# Shaping a minibinder against a DUF192 protein

The target is a DUF192 domain-containing protein from unclassified Nitrospirota. Its site combines a short helical stretch, several strand residues and loops bearing aromatic and aliphatic side chains.

Target sequence: MRSEAPKIYNVTLLCDTPDLRTKGLQGFRQLEQDEAALFVFERTGPVSFWMGSVTFPIDIIFIGPDSKVGRVYPFCKPASLDVYPSIGSVKWVIETAAGSGISVGDSVKFSSELGARSAE

The binder has 64 residues and meets the site with an N-terminal loop and two helices.

Starting sequence: NGVMTLEEKIEIMKLVVKKYKNGELSEEEFRKKMAGLFIAMAESEEGKKIFDELYDEFLKEIKQ

All structures and outcomes here are computed, by comparing predicted interfaces, and none is measured. Each mutant is built on the template, meaning the best design so far. Mutations are always in the binder, and target residues are marked as such.

## The N-terminal loop and its supporting helices

Problem: Does G2→Y/I39→P/A40→G make the binder bind the target better?

Solution: No, predicted binding is far worse, and no reliable complex emerges. G2 originally lies close to target R21, F49 and W50, perhaps leaving no room for tyrosine. I39 rests on target P85 and I87, and proline and glycine could also destabilize its helix.

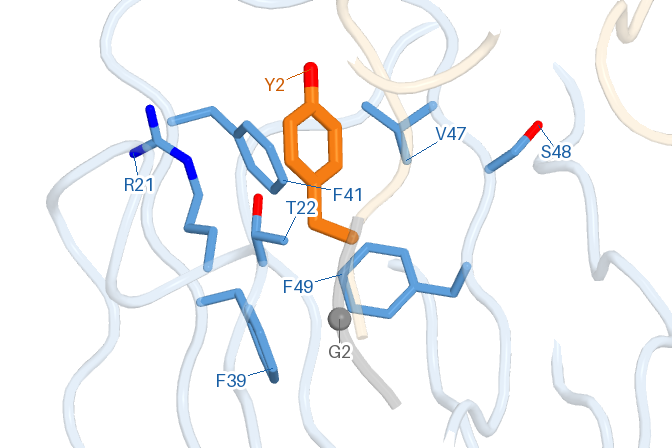
G2→Y, with the old side chain gray, the new one orange, and target residues including R21, F39 and F49 blue. Throughout, dashed lines are the polar contacts of just the one model drawn; the description keeps to bonds found in a majority of the models.

Problem: Is binding gained or reduced with G2→S/K33→D/E43→D?

Solution: Sharply reduced in the prediction, which cannot place the binder with confidence. In the template, K33 forms a salt bridge with target D82, and E43 hydrogen-bonds to target S48. Charge repulsion at 33, shorter reach at 43 or crowding at 2 could each contribute.

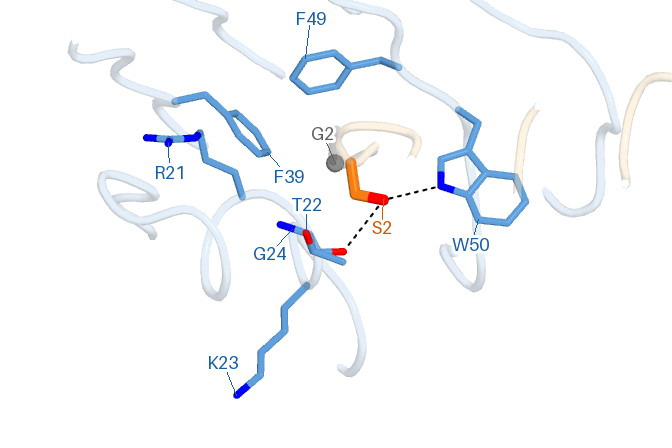
G2→S beside target T22, G24 and W50.

Problem: Does binding get worse or better with G2→L?

Solution: Far worse, the prediction suggests. This mutation alone leaves no convincing bound arrangement. Glycine only brushes its many target neighbors, so its value probably lies in fitting a tight space or permitting an unusual backbone shape.

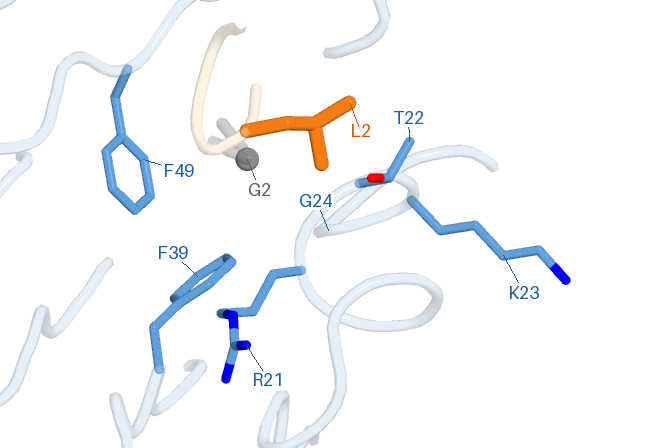
G2→L beside target R21, T22 and F49.

Problem: Does the N1→G mutant bind less well than the template?

Solution: No, it is predicted to bind better and becomes the template. Asparagine's packing against target G24, L25, M51 and V54 disappears, but the G1 backbone hydrogen-bonds to target L25, W50 and E95. G2 also gains a backbone bond to target W50, suggesting that the trimmed loop settles closer.

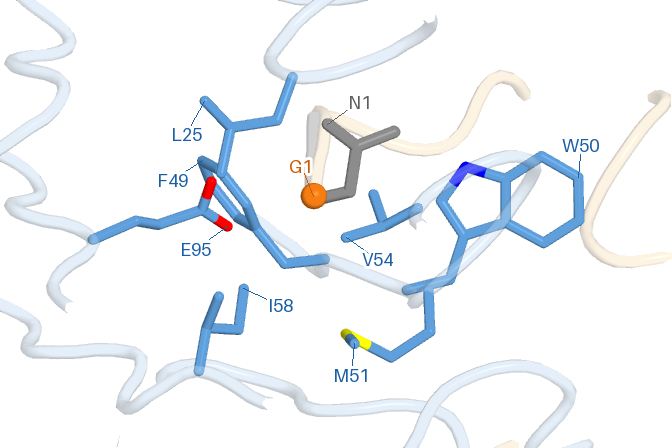
N1→G among target L25, W50, M51 and E95.

## Helix 1 and the neighboring contacts

Problem: Would V3→I/E8→L/G36→A be worth keeping for binding?

Solution: Not especially; modelled binding barely changes, and the template stays. I3 adds contacts with target T22 and V47, L8 lies against target W50 as glutamate does, and A36 reaches target V83. V16 loses touch with target L81, which may offset these additions.

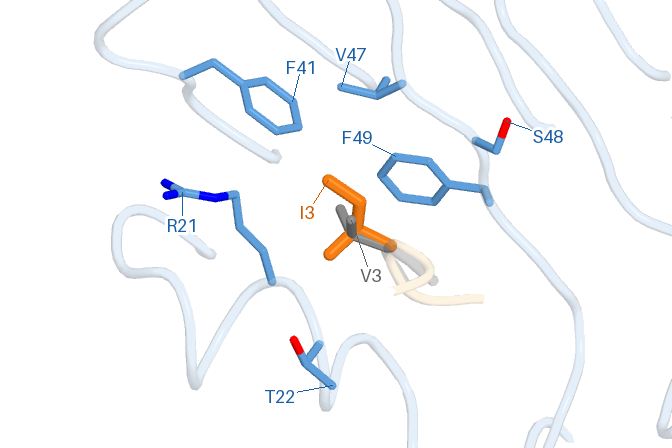
V3→I near target T22, F41, V47 and F49.

Problem: Is binding preserved in the E8→Q/L15→E mutant?

Solution: Preserved and improved, by prediction, so both mutations carry forward. Position 8 still touches target W50 and position 15 target L81, while M4 gains packing against target S48. These small contact changes do not clearly explain the improvement or show which mutation matters.

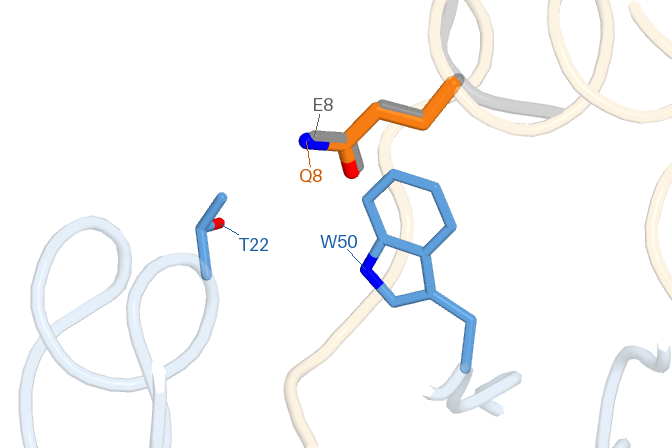
E8→Q near target T22 and W50.

## The loop and helix contacts around target S48 and L81

Problem: Does V3→T/E43→T improve binding to the target?

Solution: No, computed binding falls steeply. T3 keeps valine's contacts and adds hydrogen bonds to target T22, but T43 loses glutamate's contact with target V47 and its bond to target S48. Packing also drops between M4 and target S48, and between I39 and target I87. Shorter reach at 43 or a hydroxyl beside aromatic rings at 3 may be responsible.

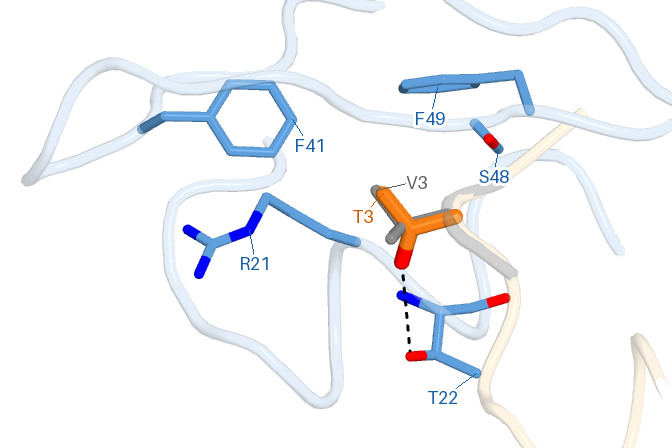
V3→T near target T22, F41 and F49.

Problem: Is binding gained or reduced with V3→A/K19→R?

Solution: Neither; the prediction is about unchanged, and the template stays. A3 gives up target F41 but retains contact with target F49 and the backbone bond to target R21. R19 leans on target L81 much as lysine does.

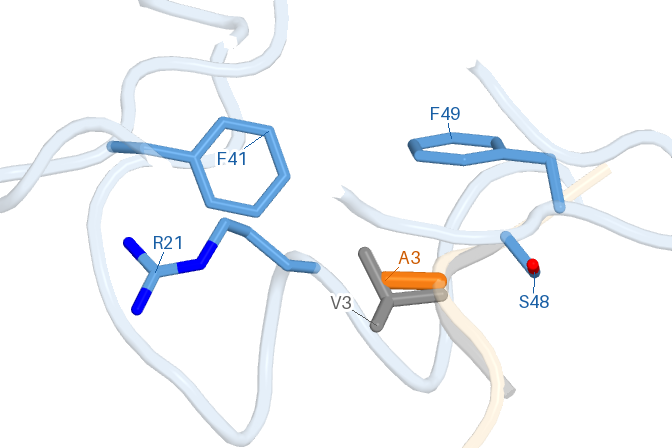
V3→A near target R21, F41 and F49.

Problem: Does binding get worse or better with G2→P/I39→V/E43→D?

Solution: Much worse, according to the prediction. P2 keeps the backbone bond to target W50 and presses against target T22 and K23, while G1 loses its bond to target L25, suggesting a displaced loop. The shorter V39 loses target I87, and D43 no longer reaches target V47 or S48.

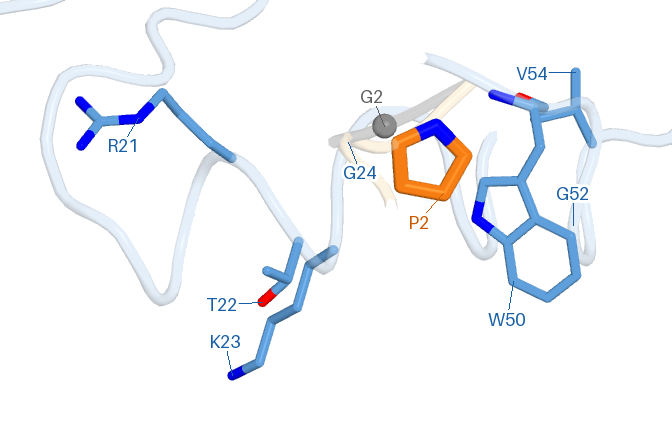
G2→P beside target T22, K23 and W50.

Problem: Does K19→E/K33→H/A40→Q bind less well than the template?

Solution: Yes, far less well as modelled, with no dependable placement on the target. Both template lysines touch target L81, and K33 pairs with target D82, so losing positive charge here may hurt. Glutamine might also crowd target S48 and V83, which A40 only grazes.

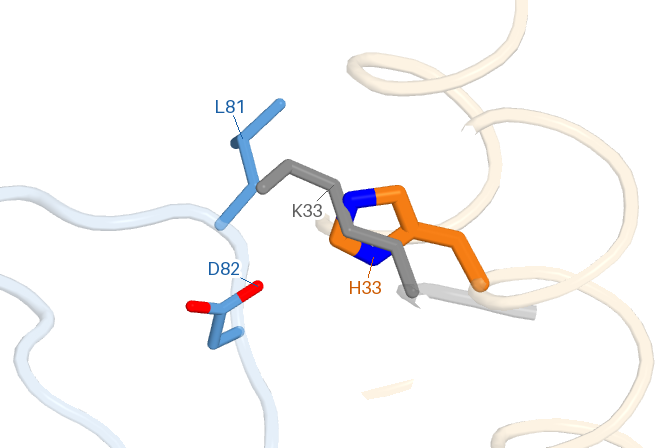
K33→H near target L81 and D82.

Problem: Would V3→A/K18→E/K19→R be worth adopting?

Solution: Not especially; expected binding hardly moves, and the mutations are dropped. A3 again loses target F41, and R19 keeps target L81. Position 18 makes no lasting target contact with either charge, which probably explains why the reversal is tolerated.

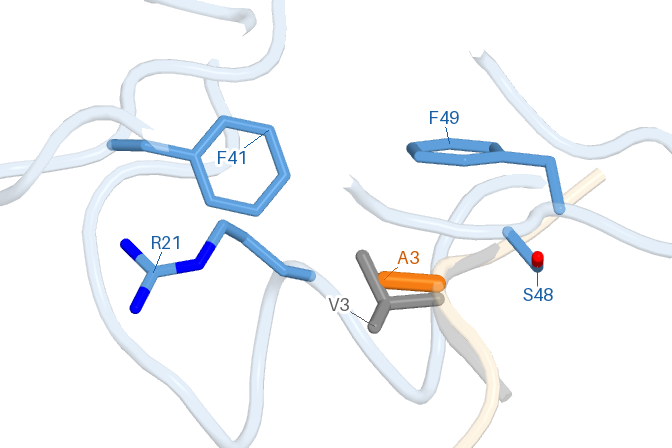
V3→A beside target R21, S48 and F49.

Problem: Is binding preserved with G1→Y/V16→Y/E43→S?

Solution: No, predicted binding is greatly reduced, and the binder's position becomes uncertain. Tyrosines could disrupt the backbone bonds of G1 or the fit of V16 against target L81. Serine may be too short to replace the bond from E43 to target S48.

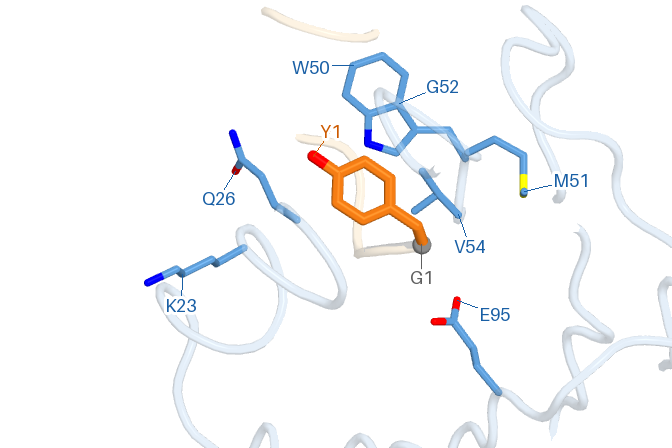
G1→Y among target W50, M51, V54 and E95.

## Helix 2 and its partners

Problem: Does V3→I/I39→V/A40→T make the binder bind better?

Solution: No, it is predicted to bind worse. I3 trades target F49 for target T22 and V47, and V39 again loses target I87. T40 gains packing and a hydrogen bond with target S48, a reminder that an extra bond need not improve the whole interface.

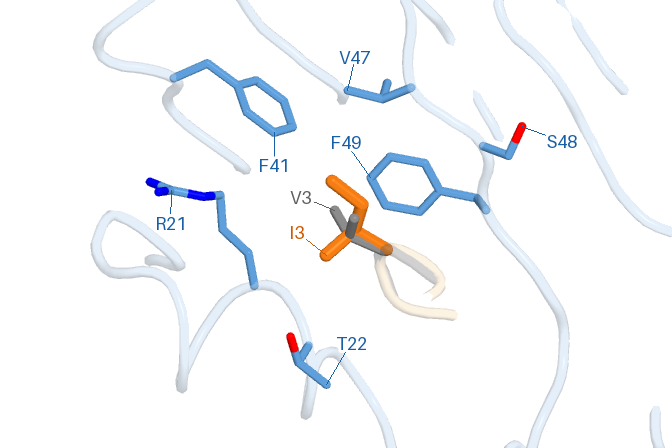
V3→I beside target T22, V47 and F49.

Problem: Is binding gained or reduced with I12→L/K33→R/G36→L?

Solution: Reduced, as computed. L12 keeps target L81 but loses target W50, and M4 loses packing against target S48. R33 preserves the salt bridge to target D82, while L36 now rests on target P85. Altered branching at 12 or extra bulk at 36 may shift the helices.

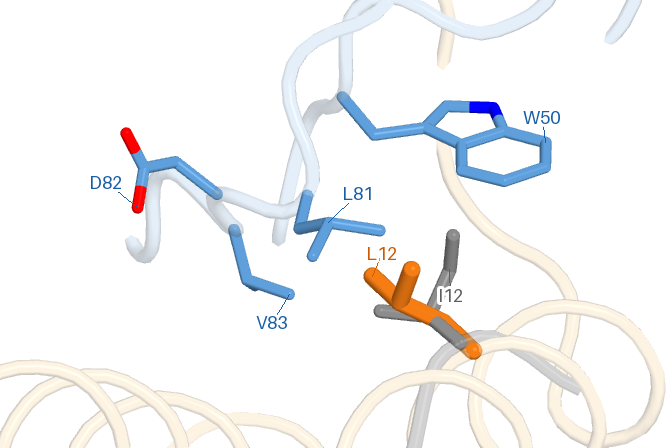
I12→L near target W50, L81 and V83.

Problem: Does binding get worse or better with K32→R/K33→L/G36→A?

Solution: Better, the prediction indicates, and this mutant becomes the template. Position 32, previously without a stable contact, takes over the salt bridge to target D82. L33 lies against target L81 and D82, and the A36 methyl group meets target V83, which glycine scarcely reaches. Dividing charge pairing and packing between neighbors plausibly helps, though no mutation is tested alone.

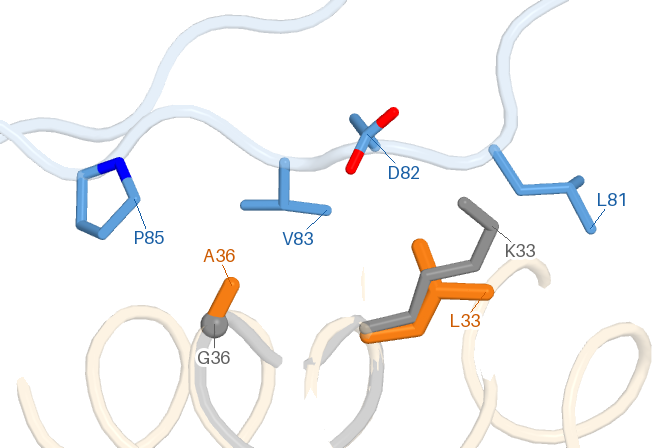
K33→L/G36→A beside target L81, D82, V83 and P85.

## Position 3 and the end of helix 1

Problem: Does V3→A/K19→R bind less well than the new template?

Solution: No, about as well in the prediction, and the template stays. A3 again keeps target R21 and F49, and R19 keeps target L81. Valine's contact with target F41 appears dispensable in this pairing.

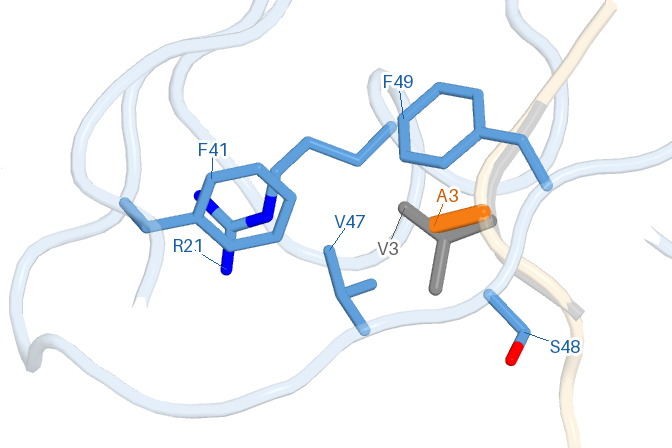
V3→A near target R21, F41, V47 and F49.

Problem: Would V3→T/V16→A be worth keeping for binding?

Solution: No, predicted binding declines severely. T3 again bonds to target T22, while A16 nearly loses target L81. I12 and L33 gain target V83 and A36 gains target P85, but M4 loses its backbone bond to target S48, R32 its salt bridge, and I39 its contact with target I87. The binder seems to shift, and either mutation could cause that.

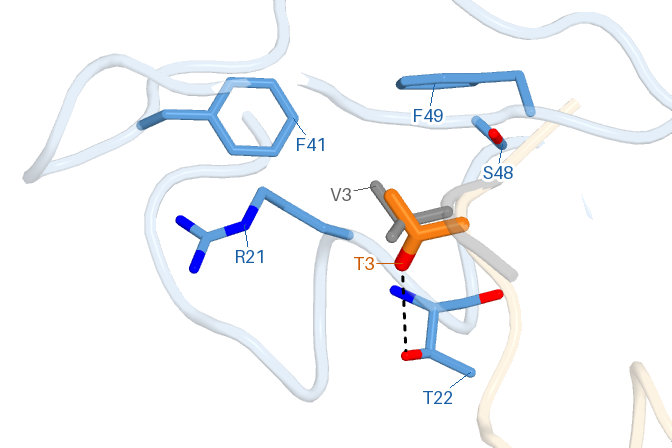
V3→T beside target R21, T22 and S48.

## What the target wants from a binder

The best design carries N1→G/E8→Q/L15→E/K32→R/K33→L/G36→A. It is predicted to bind far better than the start, with a confidently modelled interface.

Final sequence: GGVMTLEQKIEIMKEVVKKYKNGELSEEEFRRLMAALFIAMAESEEGKKIFDELYDEFLKEIKQ

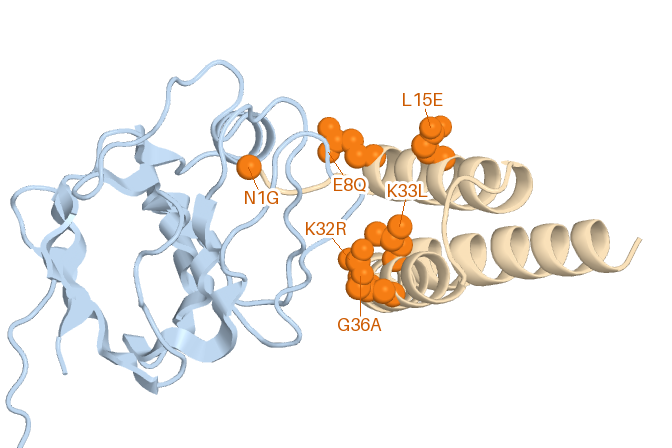
The whole final complex, with the target pale blue, the binder pale orange and the side chains that differ from the start as orange spheres.

The predictions favor a slim N-terminal loop that binds through its backbone: G1 to target L25, W50 and E95, G2 to target W50, V3 to target R21, and M4 to target S48. Glycine is preferred at the first two positions. A small nonpolar side chain suits position 3, beside target F49, and M4 adds packing against target F49, W50 and V83.

On helix 1, the favored design sets Q8 and I12 against target W50, and E15, V16 and K19 around target L81, where the charged residues probably pack through their carbon chains. On helix 2, it pairs a positive R32 with target D82 and places nonpolar L33, A36, L37 and I39 along target L81, V83, P85 and I87. The long, polar E43 reaches target S48.

The clearest thing to avoid is a side chain at position 2, where every replacement accompanies a large predicted loss and leucine causes one alone. Threonine at 3, shorter residues at 43, and replacements of V16, I39 or A40 also appear only in mutants with poorer predicted binding, but always alongside other mutations, so their individual costs remain uncertain.